The target was a ubiquitin-like domain-containing protein with the sequence: MSDNVIKVRLKEPTGGTNRTVKISGGVPSSKLAPFLARQLKMNMTDEQGQPRSFKISVPDRRSGGRKHYILQPNESLGDAGVEEGDEIRLVMEHIPA

The starting antibody Fv, numbered sequentially along each chain, was: VH: QVQLVESGGGLVKPGGSLRLSCAASGFTFSDAWMNWVRQAPGKGLEWVGRIKTKAKSYTTDHAAPVKGRFAISRDDSENTLYLQMNSLKTEDTAVYYCTTDPQGDTGEFRVDPNVWGQGTMVTVSS VL: DIQMTQSPSSLSASVGDRVTITCRAGQSIIDDLNWYQQKPGKAPKLLIYAVLIYMSGVPSRFSGSGSGTDFTLTISSLQREDFATYYCQQFYSLYSFGGGTKVEIK

Predicted complex (target, then binder):
């Protein structure tokens, strides 16, 4: 599928300011989330030296955008129907043992 | 309105010296890392060096071919970037561009515009 | 210095063609690769930062891909204003540019 470029407001896991960025809408979230974490210079390991897991949450269109959901690993921003100007969030996820 | 303008290029003999200036306007110069990039006639782009902000102690880095011969400085009060070129060689003949770096002080990407000057020609010839 | 090998060095294409330009790094640079466009007599222009972040005003027909050592710039349907020279640039360890790819009108 063709890559569409989408202008979004990116929110970091630690709060802070949203950044407006133009990024590919066709990249799977399993690749996009760690890419964004690295380019934002997020700490990729926790205090115990274990890798951190990053995910992306996007507006859920079924709720009119009031709620977010976490993209599945193979899901892209385009697959989720993310629109220009939407807030997307880079989130740290707890992985059950 | 955002602009970089290089000046100080010209003809110089091998072994000579030349100082280039780059005047900035329309953006916060003191917040930006700055680069010099050169392009020999008919050839590709070659990175020359970088200078960081006051917060990073104005640290500089240079490409190997110019290290020890070229020095980068800046005057934030004058919004001006400089390139001092010494011990010039014929292979230094190029158009010299100044440009902003898209990276911020921690190495993170910035949304700010990437700005390039029009370039100034330096010819090193006997 | 991290060597950047860009190919092809030149190509001829027609309006509407799909154009692919490749860049290979001498060591892994992860995603630290930029793409620039330069038209004759003009300064370069940054198109794509770090493979996936697009500069303002860059047409949607431009796309970047790759990671590690192998990277690609694709123009899905070449337009008249796209005839230019394209450069990759790594920023993993200082900076170095590829040799450039000149895209010419057929």
């Amino acid at each position: 599928m063709s890559d569409n470029v989408i202008k979004v407001r990116l929110k970091e896991p630690t709060g802070g300011t949203n950044r407006t960025v133009k990024i590919s809408g066709g990249v799977p979230s399993s690749k996009l989330a760690p890419f964004l974490a690295r380019q934002l210079k997020m700490n990729m390991t926790d205090e115990q030296g274990q890798p951190r897991s990053f995910k992306i949450s996007v507006p859920d269109r079924r709720s009119g955008g009031r709620k977010h959901y976490i993209l599945q690993p193979n899901e892209s921003l385009g697959d989720a129907g993310v629109e220009e100007g939407d807030e997307i969030r880079l989130v740290m996820e707890h992985i059950p043992a | 309105q955002v602009q970089l303008v290089e000046s100080g290029g010209g003809l110089v003999k091998p072994g000579g010296s030349l100082r280039l200036s780059c005047a900035a306007s329309g953006f916060t110069f003191s917040d930006a890392w700055m680069n010099w990039v050169r392009q020999a006639p008919g050839k590709g782009l070659e990175w020359v060096g970088r200078i960081k902000t006051k917060a990073k102690s104005y640290t500089t880095d240079h490409a190997a071919p110019v290290k020890g011969r070229f020095a980068i400085s800046r005057d934030d009060s004058e919004n001006t970037l400089y390139l001092q070129m010494n011990s010039l060689k014929t292979e230094d003949t190029a158009v010299y561009y100044c440009t902003t770096d898209p990276q911020g002080d921690t190495g993170e990407f910035r949304v700010d515009p990437n700005v390039w000057g029009q370039g100034t020609m330096v010819t090193v010839s006997s | 210095d991290i060597q950047m090998t860009q190919s092809p060095s030149s190509l001829s294409a027609s309006v509407g063609d799909r154009v692919t330009i490749t860049c290979r790094a001498g060591q892994s640079i992860i995603d630290d690769l930029n793409w620039y466009q330069q038209k004759p007599g003009k300064a370069p222009k940054l198109l794509i930062y770090a493979v996936l972040i697009y500069m303002s005003g860059v047409p949607s027909r431009f796309s970047g891909s790759g990671s590690g050592t192998d990277f690609t710039l694709t123009i899905s349907s070449l337009q008249r204003e796209d005839f230019a020279t394209y450069y990759c640039q790594q920023f993993y360890s200082l900076y170095s540019f590829g040799g450039g790819t000149k895209v010419e009108i057929k």

All structures and outcomes here were computed predictions, and no binding was measured.

Trial 1 changed L to I at light position 52, in CDR-L2. In silico, affinity fell far below that of the starting design. Light L52 had packed against target V27 and F35, whereas isoleucine could not be placed reliably. Because the two residues are isomers, this nonpolar site appeared sensitive to side-chain shape.

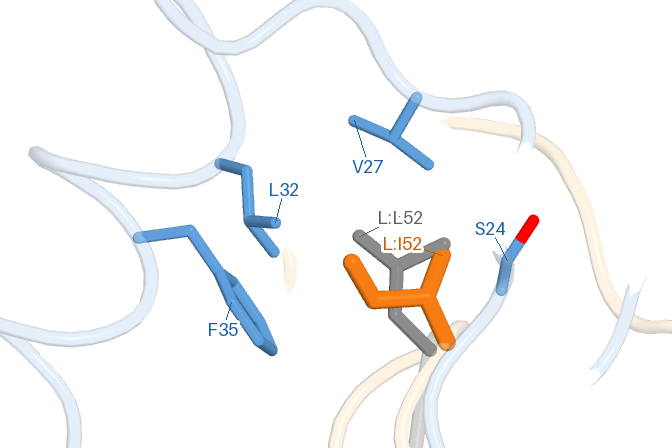
L to I at light position 52, with the old side chain gray, the new one orange, and target S24, V27, L32 and F35 blue. In every panel, a dashed line is a polar contact in that particular model; a bond that most other predictions lack is treated as absent in the text.

Trial 2, I to T at light position 30 in CDR-L1, was predicted to be a severe impairment. Light I30 had rested against target R38, and the threonine's position was uncertain. A smaller, polar residue probably made a poorer partner for the arginine's aliphatic stem.

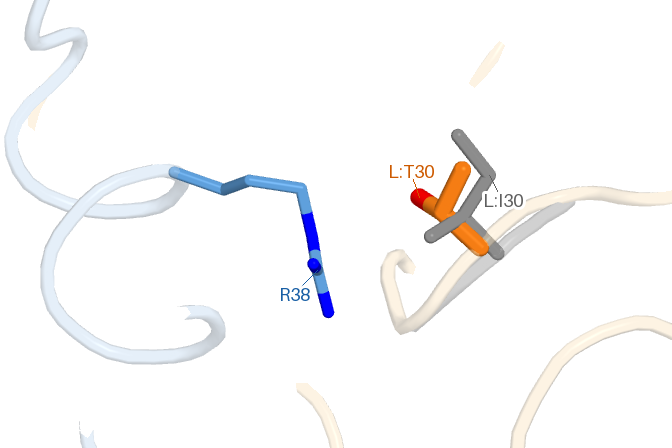
I to T at light position 30, with target R38.

In trial 3, swapping G to Q at heavy position 107, in CDR-H3, weakened modelled binding. The glycine had only grazed target K41. Glutamine packed against target L40 and K41, and heavy E108 reached target R19, but heavy F109 lost its backbone hydrogen bond to that arginine. Adding a side chain may have shifted the loop unfavorably.

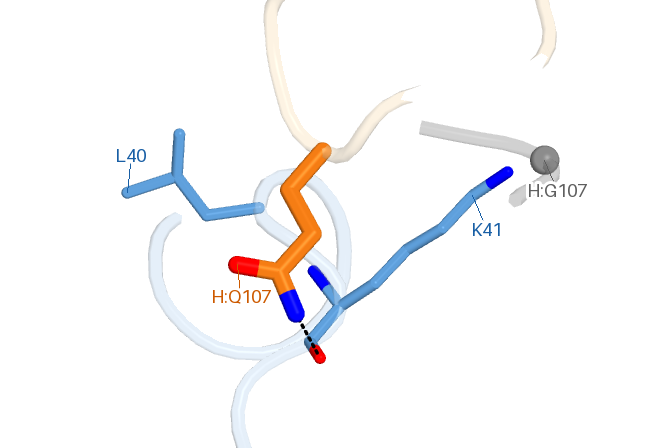
G to Q at heavy position 107, with target L40 and K41 and the old binder laid onto the new pose.

Trial 4, Y to I at light position 92 in CDR-L3, stabilized the predicted complex, and this variant replaced the starting design as the current lead. Both residues only brushed target R38, so local contacts did not explain the gain. Elsewhere, the backbone hydrogen bond to target R19 passed from heavy F109 to heavy G107.

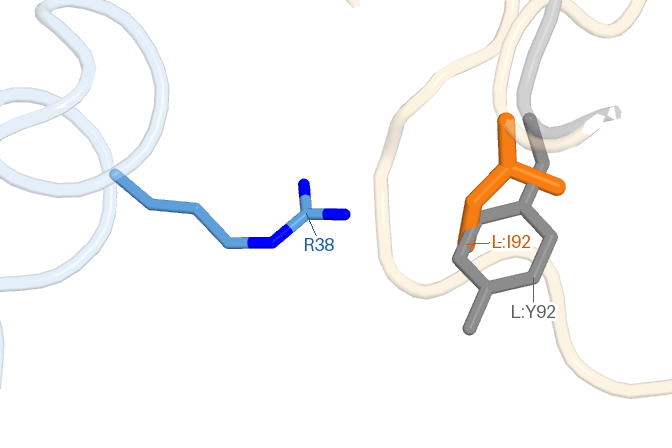
Y to I at light position 92, with target R38.

Trial 5 changed A to I at light position 50, in CDR-L2. Computed affinity declined sharply relative to the current lead. Light A50 had sat against the target's helical residues F35 and Q39, while isoleucine took no dependable position. The space probably accommodated a methyl group but not a bulky, branched chain.

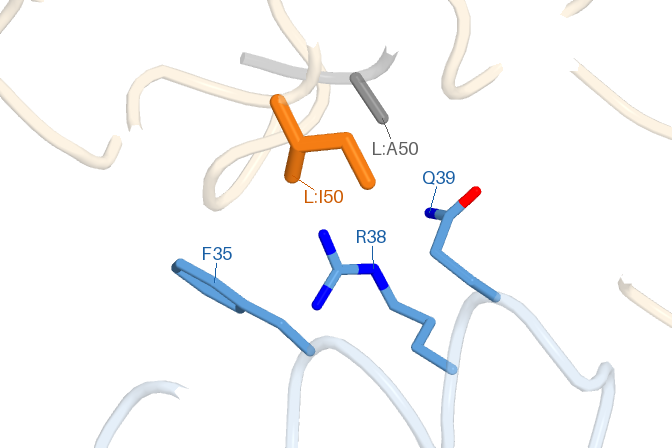
A to I at light position 50, with target F35, R38 and Q39.

Trial 6, G to F at heavy position 107, was modelled as a large setback. The backbone hydrogen bond to target R19 persisted, the ring met target Q39 and L40, and heavy F109 gained packing against target R19. These contacts did not account for the loss. Together with the glutamine result, it suggested that the loop relied on glycine's small size or conformational freedom.

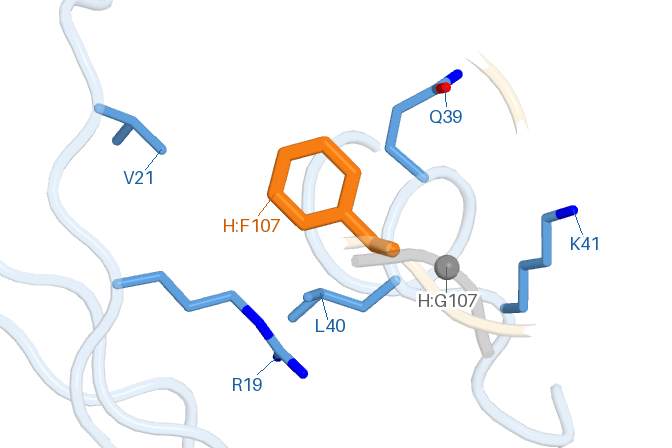
G to F at heavy position 107, with target R19, V21, Q39, L40 and K41.

Introduced into the current lead in trial 7, L to V at light position 52 greatly impaired predicted binding. Leucine's packing against target V27 and F35 gave way to an uncertain placement. Valine is shorter and, like isoleucine, branches next to the backbone, so it probably could not reproduce leucine's fit.

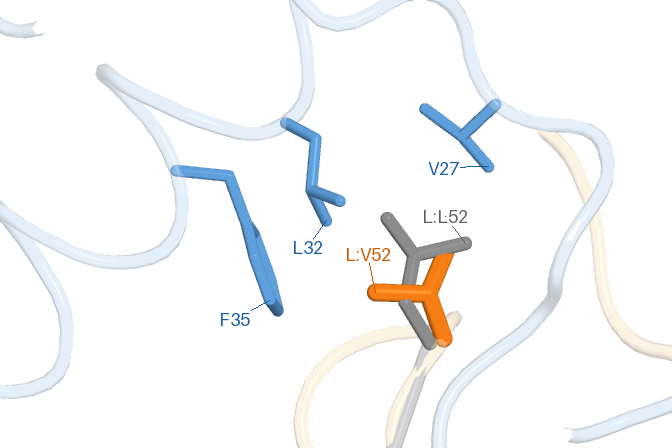
L to V at light position 52, laid onto the earlier design's pose, with target V27, L32 and F35.

Trial 8 repeated L to I at light position 52, now alongside light I92, and strongly destabilized the modelled complex. Again, no reliable arrangement replaced leucine's contacts with target V27 and F35. The preference for leucine thus held in both backgrounds.

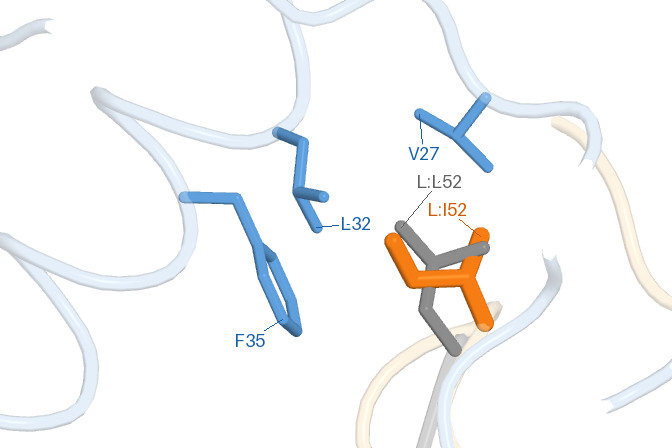
L to I at light position 52, with target V27, L32 and F35.

Trial 9 changed I to D at light position 30. In silico, affinity dropped far below that of the current lead. Aspartate could in principle have paired with target R38, against which isoleucine had packed, but its placement was unresolved. As with threonine, the loss of nonpolar surface was a plausible cause.

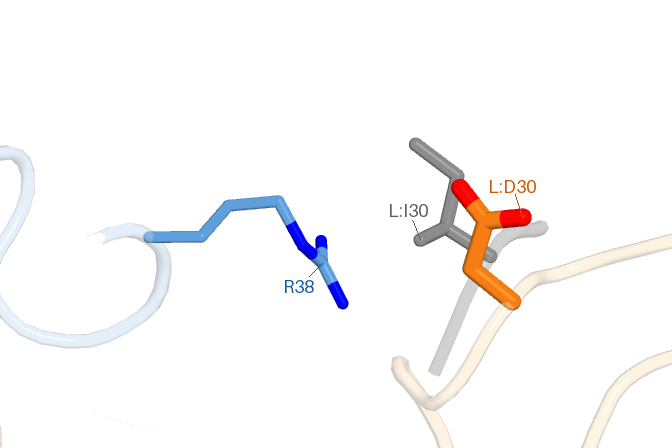
I to D at light position 30, with target R38.

Trial 10, D to R at light position 32 in CDR-L1, was a major predicted impairment. Light D32 had formed a salt bridge with target R38 and a hydrogen bond to target Q39, whereas arginine had no well-defined position. The edit presumably turned an attraction into repulsion between positive charges.

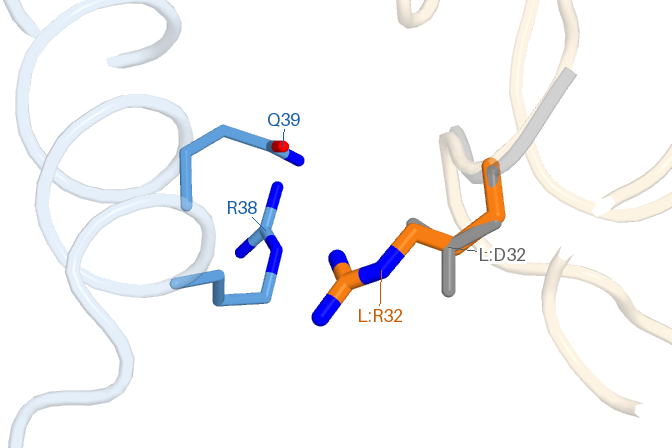
D to R at light position 32, with target R38 and Q39.

In trial 11, swapping T to W at heavy position 106, in CDR-H3, reduced computed binding. Threonine had lightly touched target R19 and L40. Tryptophan packed against target V21, Q39 and L40 and hydrogen-bonded to the backbone of target Q39, but heavy G107 lost its backbone bond to target R19. That loss may have outweighed the added packing.

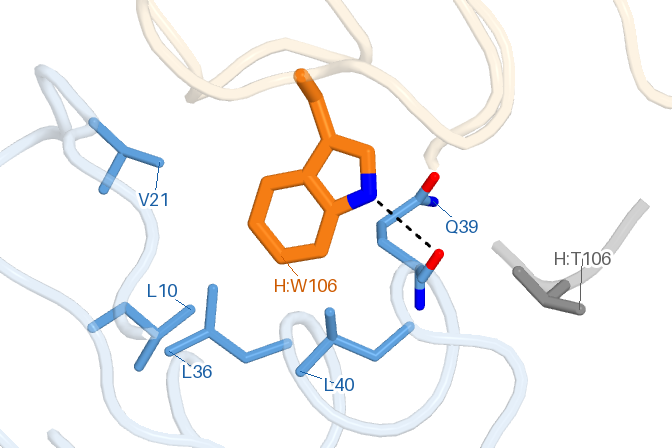
T to W at heavy position 106, with target L10, V21, L36, Q39 and L40 and the old binder laid onto the new pose.

Trial 12, Q to D at heavy position 103 in CDR-H3, greatly destabilized the predicted complex. A marginal contact with target K41 became a salt bridge, and light Y54 gained packing against target I23. These gains left the result unexplained, although the cost of removing water from charged groups can exceed the benefit of pairing them.

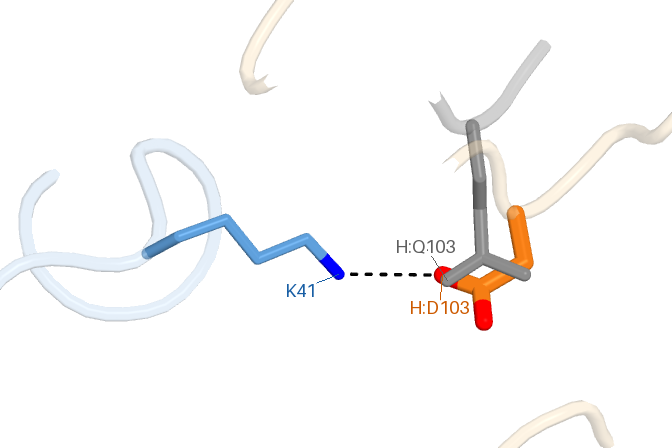
Q to D at heavy position 103, with target K41.

Trial 13 changed F to W at heavy position 109, in CDR-H3. Computed affinity improved over the current lead, and the edit was kept. In the preceding lead, phenylalanine had only skimmed target R19 and V21. Tryptophan packed against the target's strand residues L10, R19 and V21 and helical residues L36, Q39 and L40, and hydrogen-bonded to the backbone of target Q39. Light V58, in the framework, also gained a backbone hydrogen bond to target K22. The larger indole ring probably filled the mostly nonpolar space between strands and helix more completely.

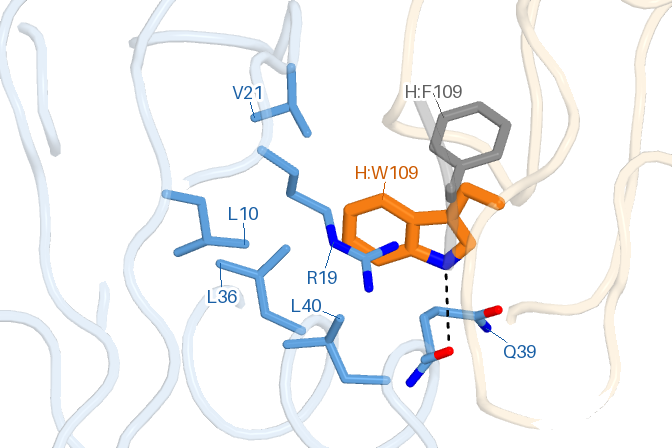
F to W at heavy position 109, with target L10, R19, V21, L36, Q39 and L40.

Trial 14, L to N at light position 52, was predicted to be highly damaging. Asparagine could not be positioned with confidence where leucine had met target V27 and F35. It branches at the same carbon as leucine but is polar, suggesting that the site required hydrophobicity as well as shape.

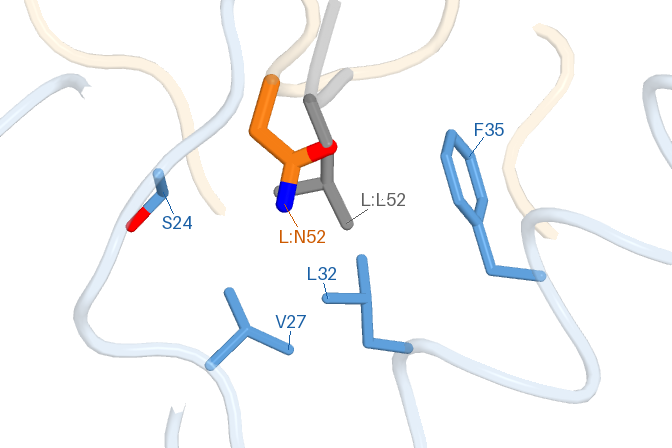
L to N at light position 52, laid onto the earlier design's pose, with target S24, V27, L32 and F35.

Placed in the current lead in trial 15, L to G at light position 94 left modelled binding about the same and was not retained. Neither residue made a consistent target contact, which probably explained the tolerance of this CDR-L3 position.

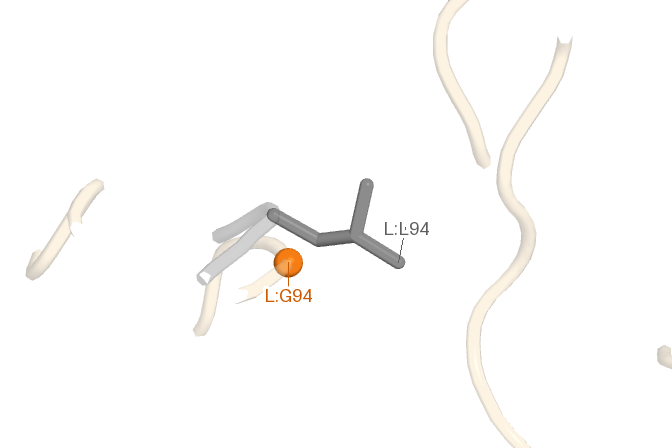
L to G at light position 94, with no target residue close enough to be drawn.

Trial 16, M to G at light position 55 in CDR-L2, stabilized the computed complex and was carried forward. Both residues made only glancing contact with target K22, but neighboring light S56 gained a backbone hydrogen bond to that lysine. Glycine's flexibility may have let the backbone turn toward it.

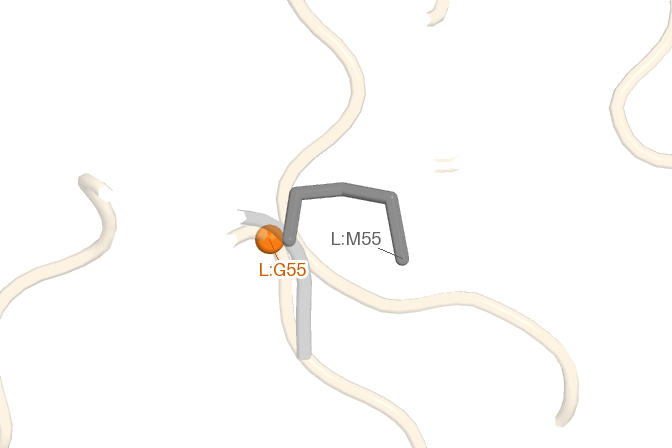
M to G at light position 55, with no target residue close enough to be drawn.

Trial 17 changed S to P at light position 56, in CDR-L2. Predicted affinity declined relative to the current lead. Serine's backbone hydrogen bond to target K22 disappeared, and proline made no lasting target contact. Its ring restricts the backbone and removes the amide hydrogen, either of which could have prevented the bond.

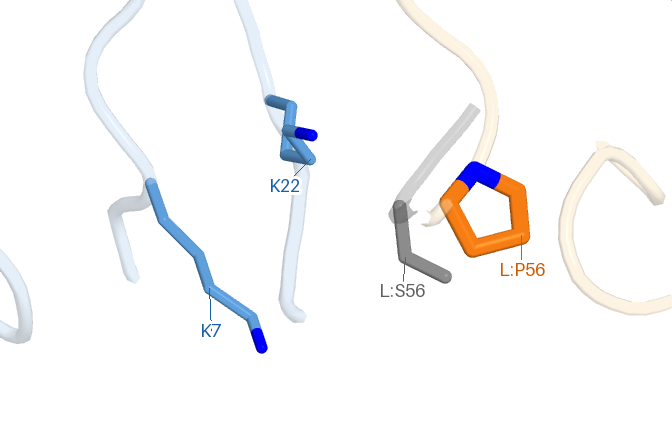
S to P at light position 56, with target K7 and K22.

The best design overall came from trial 16 and combined Y to I at light position 92, F to W at heavy position 109 and M to G at light position 55. It was predicted to bind far better than the starting design, with a confidently modelled interface.

Its sequence was: VH: QVQLVESGGGLVKPGGSLRLSCAASGFTFSDAWMNWVRQAPGKGLEWVGRIKTKAKSYTTDHAAPVKGRFAISRDDSENTLYLQMNSLKTEDTAVYYCTTDPQGDTGEWRVDPNVWGQGTMVTVSS VL: DIQMTQSPSSLSASVGDRVTITCRAGQSIIDDLNWYQQKPGKAPKLLIYAVLIYGSGVPSRFSGSGSGTDFTLTISSLQREDFATYYCQQFISLYSFGGGTKVEIK

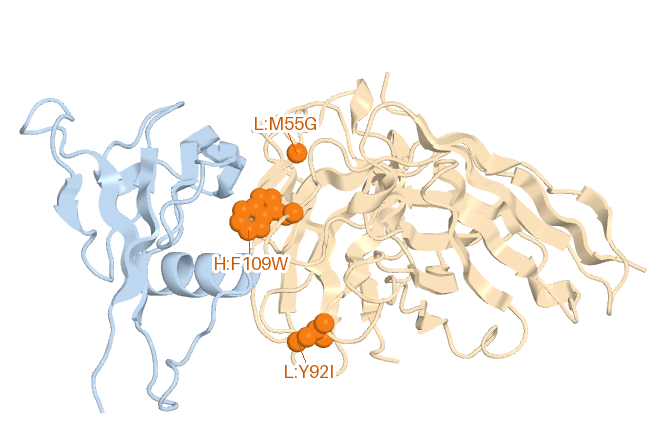
The final complex, with the target pale blue, the binder pale orange and the side chains that differ from the start as orange spheres.

Overall, the predictions favored a large aromatic residue, tryptophan, at heavy position 109, against target L10, R19, V21, Q39 and L40. Nearby, heavy G104 and G107 supplied backbone hydrogen bonds to target K41 and R19, respectively. Along the target helix, the preferred arrangement placed nonpolar light I30 and acidic light D32 at target R38, small light A50 at target F35 and Q39, and specifically leucine at light position 52 against target V27 and F35. Light D31 and I53 also packed against target F35 but were never varied.

The predictions also favored backbone hydrogen bonds along the target strand, from light L52 to target S24 and from light Y54, S56 and V58 to target K22, with flexible glycine at light position 55. Isoleucine was preferred to tyrosine at light position 92 for no evident reason.

Predicted liabilities in the light chain were polar residues at position 30, charge reversal at 32, bulk at 50, altered shape or polarity at 52 and proline at 56. In the heavy chain, aspartate at position 103, tryptophan at 106 and glutamine or phenylalanine at 107 all added contacts yet weakened predicted binding, so new contacts alone were a poor guide to improvement.